Engineer: The target is a 4-vinyl reductase 4VR domain-containing protein from Chloroflexota, possibly just one domain of it: MSEERFVVNALARQALEAIQEVMGENGLNAVLRTAGLDRFIGNFPPDNLEPDVKAVEYARLNAAIEDFYGRGARGFLQRIGKASFQYGVREQPMLMGLAGIALKALPQRQRMKFVLNSVADALKKSNPAVDAQVGEEGGRLIYTESSCAICEGRTSAEPVCHLYVGSLAEAIKWATGVEFKVLETHCKAKGDAFCRFEVQEEGGE

The starting binder is a nanobody: QLQLVESGGGLVQAGGSMRLSCAASRNIEGFEVGWHRQAPGKQRELVAKIFFTFTNYADSVKGRFTISRDNTKNTVYLQMNSLKVEDTAVYYCAAHDDSKDVTYWGQGTQVTVSS

Modelled complex:
């Protein structure tokens, strides 16, 4: 029997906190009503690792933001993803596995690889069904995820995991102090086997 | 220069276990180290890799193989359990130094799994 997929409460909470930061409380509540998530109005998931939020609910949350912004949605979702990473590092350092690491002693590329692996590892620790991985192709860092909740049950002509793009870009900036563009090249909502994110070279893209 | 020396290969019966070692000539703590294998008539493939404490595995070996490292000995290990005839290959250690964008390879060690 197939099982319904979930995200942990801490991940959902991070996203809701980030949405509220970017859109304000009224904007968040409007998105929650559109997504059929009224139960979270004034009642965010607790800050823990219990898998109580359905992946399809997390996907609907992202889709509702797209509906509100249309053509501007990509940029807003990326900003939300950046804020979500910042909340995660501050509020849930055990999930990120970044406490006690002297990253500034490492060369830039090692810091990038480290923080991307930390994000992947946090997801895998939270949900054993997640297979997020960091690799390299043609000298560029690649992040892949086979069970992305953002695109769960969605169909689109273009990649939709914009929040993830923002989070990965912010992770790299947090670790290195340097902005790199991140591009989603493959997405399960497009029919690909996995979601694939590519780190572009500094200043080149 | 970095030298990598693999050891621990040999002949083992299917279902058995074997541990490979990759000894480096100097500290490789910041390197990404991987085990690759090449079976007769096939292309070389990544089996497992480790970067600090982060590990990744090929699907064909998940749950059976474990990569680990001991930085005090400059050594990376591949513990191979529940071995299958299909695991027969030459196993190579590779270490990638991101600061120089260089990959170093060992000479390989033969693993032969008999039925």
């Amino acid at each position: 029997m197939s099982e319904e997929r979930f995200v942990v409460n801490a991940l959902a909470r991070q996203a809701l906190e980030a949405i509220q930061e970017v859109m304000g409380e009224n904007g968040l509540n409007a998105v929650l009503r559109t997504a059929g998530l009224d139960r979270f109005i004034g009642n965010f998931p607790p800050d823990n690792l219990e898998p109580d939020v359905k992946a399809v609910e997390y996907a609907r949350l992202n889709a509702a933001i797209e509906d509100f912004y249309g053509r501007g949605a990509r940029g807003f979702l990326q900003r939300i993803g950046k804020a979500s990473f910042q909340y995660g590092v501050r509020e849930q350092p055990m999930l990120m596995g970044l406490a006690g690491i002297a990253l500034k002693a490492l060369p830039q590329r090692q810091r990038m690889k480290f923080v991307l692996n930390s994000v992947a590892d946090a997801l895998k620790k939270s949900n054993p069904a997640v297979d997020a991985q960091v690799g390299e192709e043609g000298g560029r860092l690649i992040y892949t995820e086979s069970s992305c909740a953002i695109c769960e049950g969605r169909t689109s002509a273009e990649p939709v995991c914009h929040l993830y793009v923002g989070s990965l870009a912010e992770a790299i900036k947090w670790a290195t102090g340097v902005e790199f563009k991140v591009l989603e090249t493959h997405c399960k909502a497009k029919g690909d086997a996995f979601c694939r994110f590519e780190v572009q070279e500094e200043g080149g893209e | 220069q970095l030298q990598l020396v693999e050891s621990g290969g040999g002949l083992v019966q299917a279902g058995g276990s074997m541990r490979l070692s990759c000894a480096a000539s100097r500290n490789i703590e910041g390197f990404e180290v991987g085990w690759h294998r090449q079976a007769p008539g096939k292309q070389r493939e990544l089996v497992a890799k480790i970067f600090f404490t982060f590990t990744n595995y090929a699907d064909s070996v998940k749950g059976r193989f474990t990569i680990s490292r001991d930085n005090t000995k400059n050594t990376v290990y591949l513990q191979m359990n529940s071995l299958k005839v299909e695991d027969t290959a030459v196993y190579y250690c590779a270490a990638h130094d991101d600061s120089k964008d260089v990959t170093y390879w060992g000479q390989g060690t033969q693993v032969t799994v008999s039925s």

Where do they meet?

Analyst: Every structure and outcome here is an in silico prediction, reflecting a model's view of the interface rather than a measurement. Numbering runs sequentially along each chain, not by an antibody scheme. The site centres on a helical stretch of the target from R109 to K124, flanked by loop residues L106 and P107 and a strand carrying V134 and E136.

The binder's CDR2 lays F51, F52 and F54 around target F114, while its K49 hydrogen-bonds to the strand. Binder E32 in CDR1 forms a salt bridge with target K113, and D98 in CDR3 pairs with both target R109 and K113.

Engineer: What happens with G30I in CDR1 and D101S in CDR3?

Analyst: Predicted affinity increases. Binder G30 has a backbone hydrogen bond to target Q110, whereas I30 only brushes L106 and Q110. Binder D101 has no steady contact, and S101 grazes target E136. The gains appear elsewhere: binder E32 packs against target K113, and binder H96 and S99 hydrogen-bond to target E136 and Q110, respectively. Removing an acid may ease the approach to E136, but neither change can be credited alone. This design becomes the template, the base for further changes.

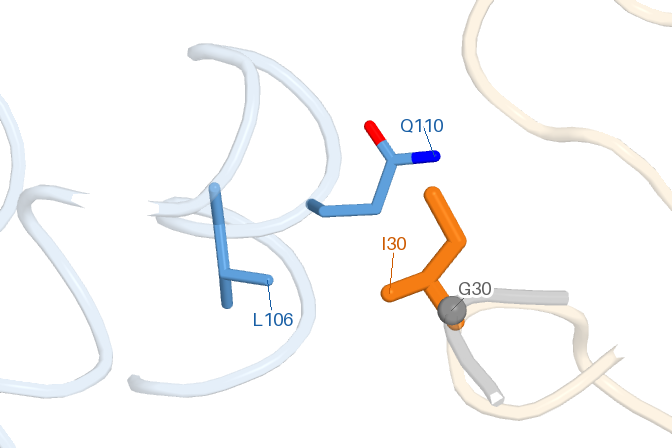
G30I beside target L106 and Q110, with the old side chain gray, the new one orange and target residues blue. The close-ups each come from a single predicted structure, whose polar contacts are dashed; the description keeps to bonds found in a majority of the models.

Engineer: What about F51M and N56D, both in CDR2?

Analyst: The modelled interaction gets much weaker, and the template stays. Binder F51 rests against target Q110, K113 and F114, while N56 skims target N117, A132 and Q133. The variant has no reliable pose, so its contacts are unknown. Flexible methionine may be a poor substitute for a flat ring, though the added charge could also matter.

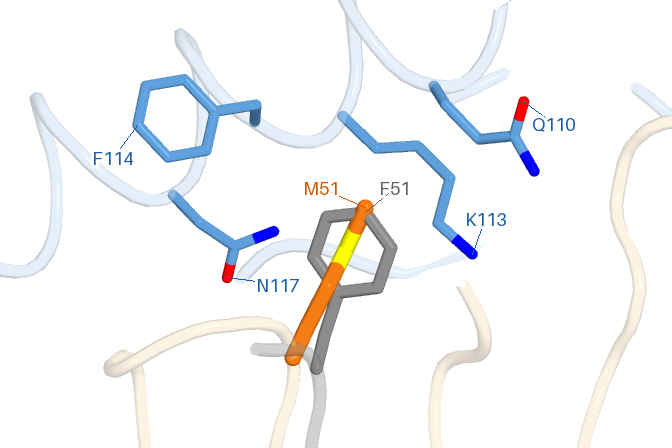
F51M with target Q110, K113, F114 and N117.

Engineer: And D98S with S99D, in CDR3?

Analyst: That pair is predicted to be beneficial. In the template, binder D98 forms a salt bridge with target K113 but sits near the like charge of E136. S98 hydrogen-bonds to both, keeping the packing and backbone hydrogen bond with target R109. Binder position 99 trades its hydrogen bond to target Q110 for packing against P107, and binder D97 picks up a bond to Q110. A small neutral hydroxyl plausibly suits a spot between opposite charges, although the two changes aren't separated. Both enter the template.

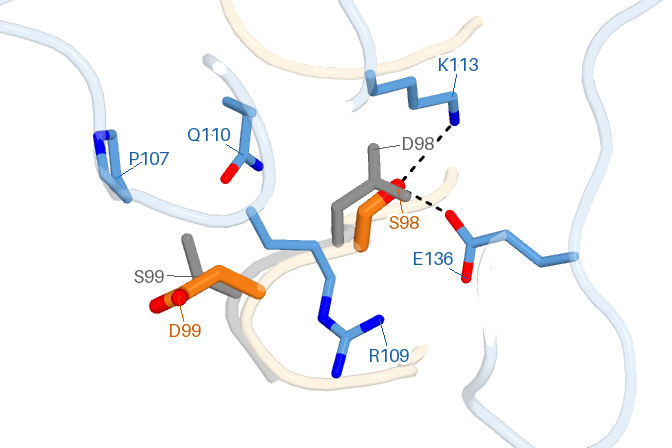
D98S and S99D among target P107, R109, Q110, K113 and E136.

Engineer: How do K49F and F54Y fare in CDR2?

Analyst: Predicted affinity decreases sharply, so neither is kept. Binder K49 donates a hydrogen bond to the backbone of target V134, which a phenylalanine side chain cannot do. Binder F54 lies against target F114, N117, S118 and D121, where an extra hydroxyl might not fit. The design cannot be placed with confidence, and either change could be responsible.

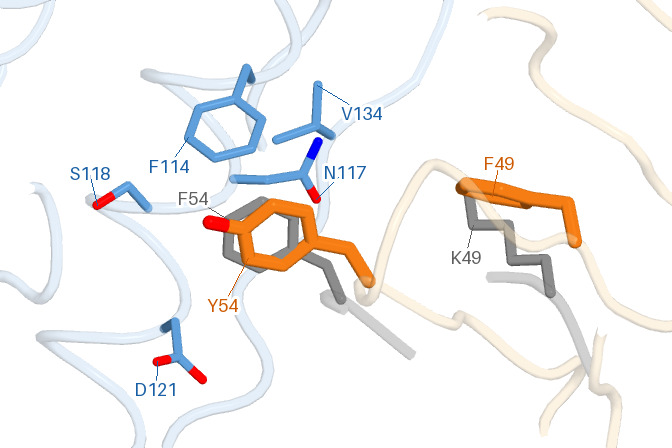
F54Y and K49F with target F114, N117, S118, D121 and V134.

Engineer: Suppose F51E in CDR2 comes with D99F in CDR3.

Analyst: This is expected to reduce affinity greatly, and the template stands. The binder ring beside target F114 becomes an acid, which is costly to bury, and the small residue against target P107 becomes bulky. Both are plausible problems, but there is no dependable pose to distinguish them.

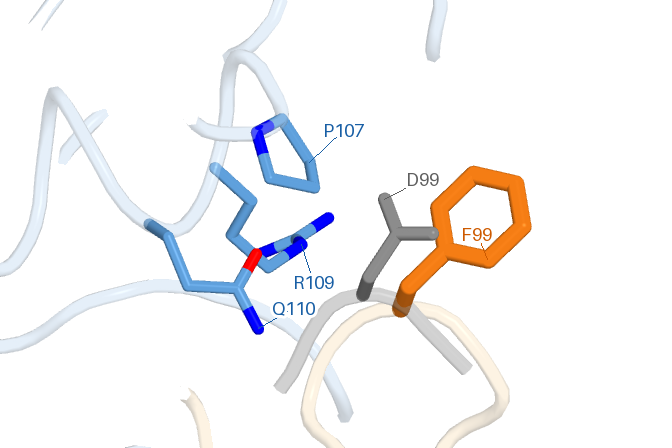
D99F laid onto the earlier design's pose, near target P107, R109 and Q110.

Engineer: What does K49V do by itself?

Analyst: It is predicted to be strongly deleterious and is dropped. No convincing pose emerges. Valine is short and has no side-chain donor, which suggests that the binder needs lysine's reach and amino group to engage the backbone of target V134.

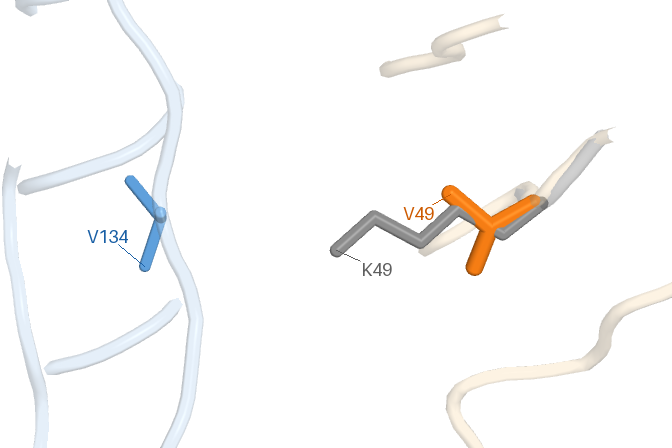
K49V overlaid on the earlier design's pose, with target V134.

Engineer: And D97E, in CDR3?

Analyst: The modelled interaction gets stronger. Binder D97 hydrogen-bonds to target Q110, while E97, one methylene longer, only grazes it. However, binder D99 now packs against Q110 and hydrogen-bonds to it. The benefit may therefore be indirect, with a neighbour taking over the partner in a better arrangement. E97 joins the template.

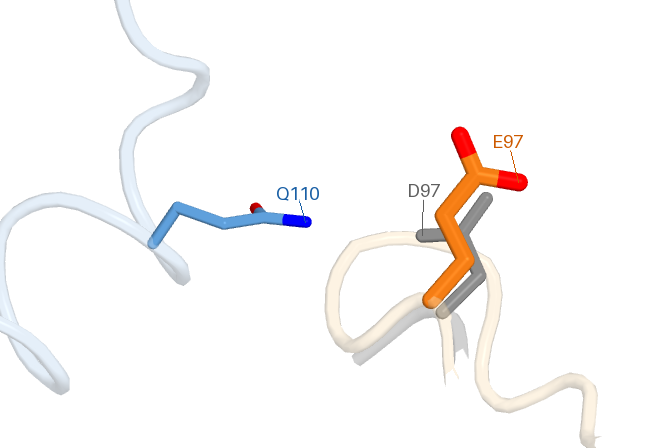
D97E next to target Q110.

Engineer: What follows from I30V in CDR1 plus T55P in CDR2?

Analyst: Predicted affinity decreases steeply, and the template is unchanged. Binder I30 by now packs against target P107 and Q110, whereas V30 just brushes L106 and Q110. Binder position 55 has only glancing contact with target K124 as either residue. Lost packing may contribute, and proline could distort the backbone next to binder F54.

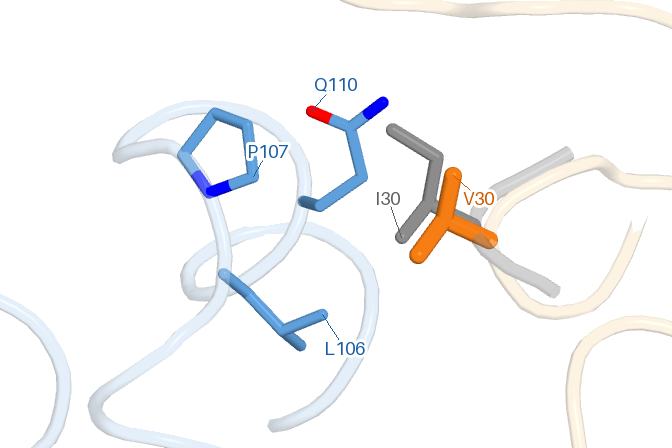
I30V with target L106, P107 and Q110.

Engineer: How about F54E in CDR2 with S101H in CDR3?

Analyst: The modelled interaction becomes far weaker, so both are set aside. Binder S101 hardly meets target G139, while F54 has a broad contact that includes target F114 and D121. Putting an acid near D121 in place of that ring seems the likelier cause, but the changes come together and the pose is uncertain.

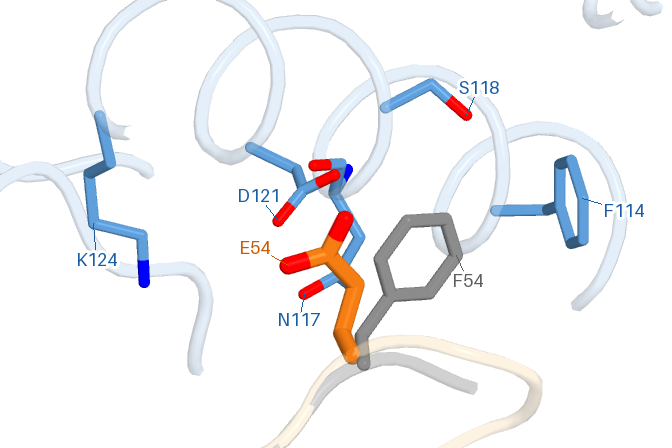
F54E placed on the earlier design's pose, with target F114, N117, S118, D121 and K124.

Engineer: What if the only change is F51Y?

Analyst: It is predicted to be highly deleterious, and F51 stays. Tyrosine adds just a hydroxyl, yet the design has no trustworthy pose. I infer that the space against target Q110, K113 and F114 either lacks room for that group or offers it no hydrogen-bond partner.

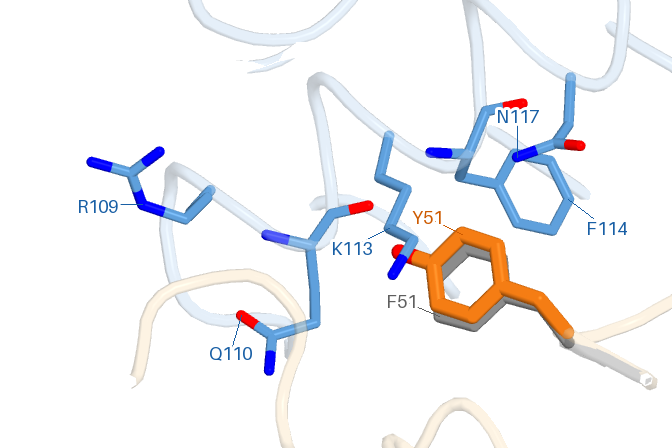
F51Y laid onto the earlier design's pose, among target R109, Q110, K113, F114 and N117.

Engineer: And I30V without the proline?

Analyst: That is expected to reduce affinity, so the template keeps I30. Valine again swaps packing against target P107 and Q110 for light contact with L106 and Q110, suggesting that isoleucine's extra carbon supplies useful reach. The loss is smaller than with T55P included, which implies that the proline carries its own cost in that pair.

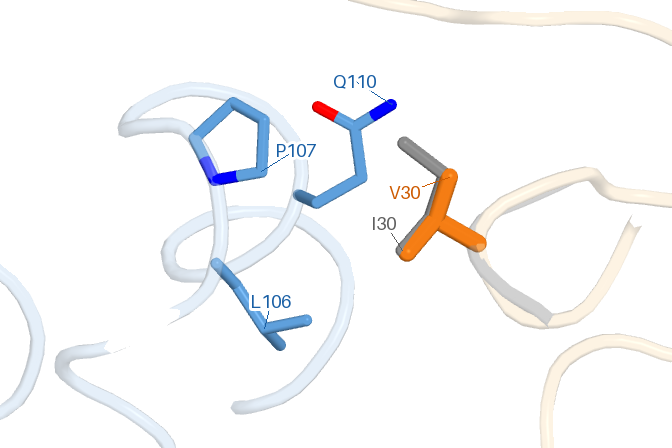
I30V beside target L106, P107 and Q110.

Engineer: What does F54S do alone?

Analyst: Predicted affinity decreases greatly, and the change is not retained. Binder S54 still lies against target N117 and gains a hydrogen bond to D121, but the packing with F114 and S118 disappears. One new polar bond apparently cannot repay the loss of a large hydrophobic surface.

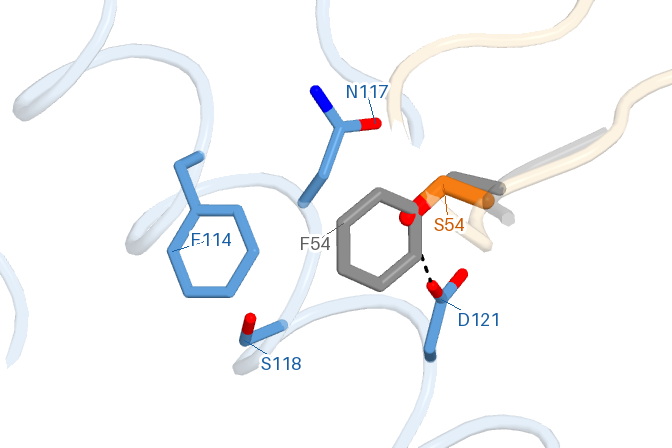
F54S with target F114, N117, S118 and D121.

Engineer: How does F51Y behave alongside F54L?

Analyst: The modelled interaction is much weaker than the template's, and neither change carries forward. Both original binder rings touch target F114, and the variant has no reliable placement. Leucine is hydrophobic but lacks a flat face. Since F51Y alone already causes a large predicted loss, this says little about leucine itself.

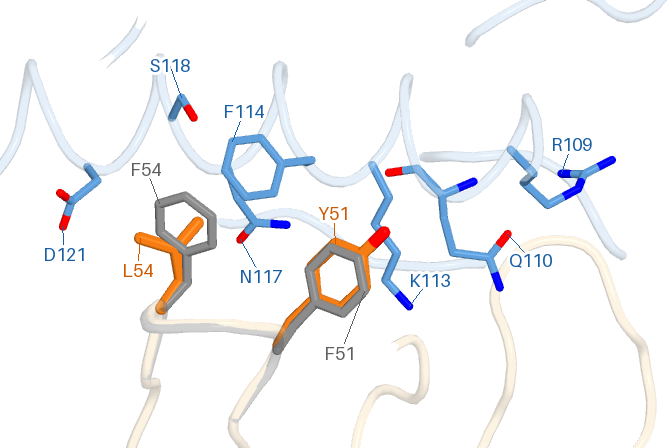
F54L and F51Y on the earlier design's pose, with target R109, Q110, K113, F114, N117, S118 and D121.

Engineer: What about K49E in CDR2 and H96F in CDR3?

Analyst: Together they are expected to reduce affinity severely, and the template holds. The changes remove the binder groups that hydrogen-bond to the target strand, K49 to the V134 backbone and H96 to E136. That could explain why no credible pose forms, although the share due to H96F is unknown.

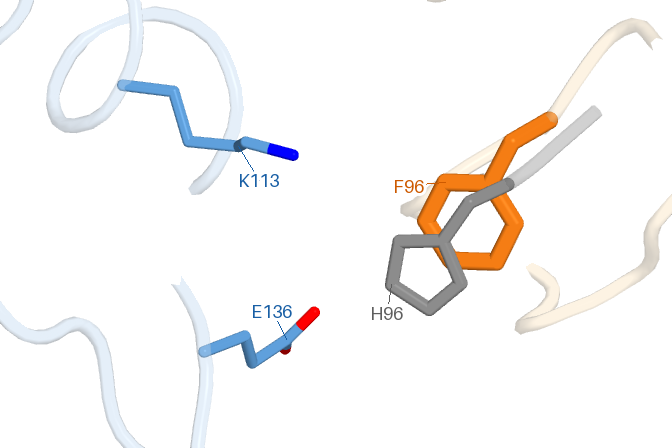
H96F near target K113 and E136.

Engineer: And K49L with F51T, within CDR2?

Analyst: This design is predicted to be very deleterious and is discarded. Its pose is unresolved, but leucine cannot replace lysine's hydrogen bond to target V134, and threonine offers much less surface to target Q110, K113 and F114. Either loss would fit the earlier results.

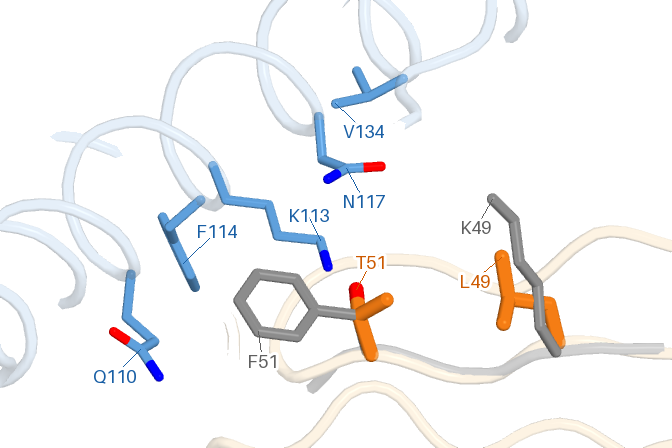
F51T and K49L overlaid on the earlier design's pose, with target Q110, K113, F114, N117 and V134.

Engineer: What comes of F54N in CDR2 with D99L in CDR3?

Analyst: A large decrease in predicted affinity, so neither is adopted. Asparagine is a small polar replacement for the ring against target F114. Leucine might pack near target P107, but its side chain cannot make binder D99's hydrogen bond to Q110. Without a dependable pose, both explanations remain inferences.

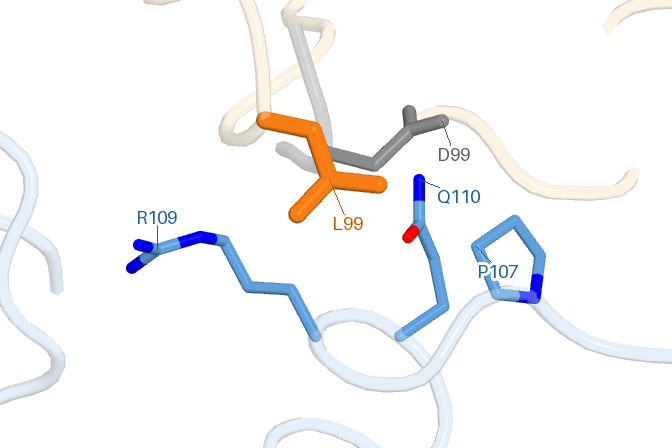
D99L placed on the earlier design's pose, beside target P107, R109 and Q110.

Engineer: Which design is best overall?

Analyst: The template carrying G30I, D97E, D98S, S99D and D101S. Its interface is confidently modelled, and its predicted interaction is far stronger than the starting design's. Its sequence is: QLQLVESGGGLVQAGGSMRLSCAASRNIEIFEVGWHRQAPGKQRELVAKIFFTFTNYADSVKGRFTISRDNTKNTVYLQMNSLKVEDTAVYYCAAHESDKSVTYWGQGTQVTVSS

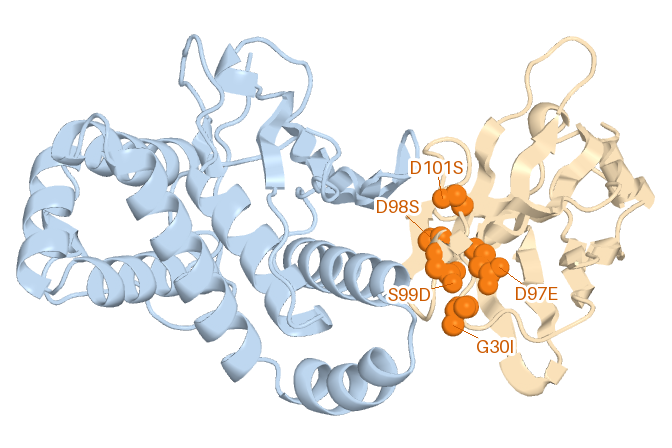
The whole final complex, with the target pale blue, the binder pale orange and side chains that differ from the start as orange spheres.

Engineer: So what does this target want from a binder?

Analyst: The predictions favor phenylalanines at binder positions 51 and 54 around target F114, and lysine at 49 reaching the target V134 backbone. Binder F52 and the salt bridge from E32 to target K113 also belong to the interface, though neither is varied.

Around that core, they favor binder I30 over valine against target P107 and Q110. In CDR3, the preferred combination has H96 bonding to target E136, a small neutral S98 between target K113 and E136, E97 alongside a D99 that engages target Q110, and serine at 101. Of those CDR3 choices, only E97 is isolated by a single change.

They disfavor tyrosine at binder position 51, a small polar residue at 54 and a nonpolar one at 49. Less certainly, they argue against proline at 55 and against an acid close to target E136.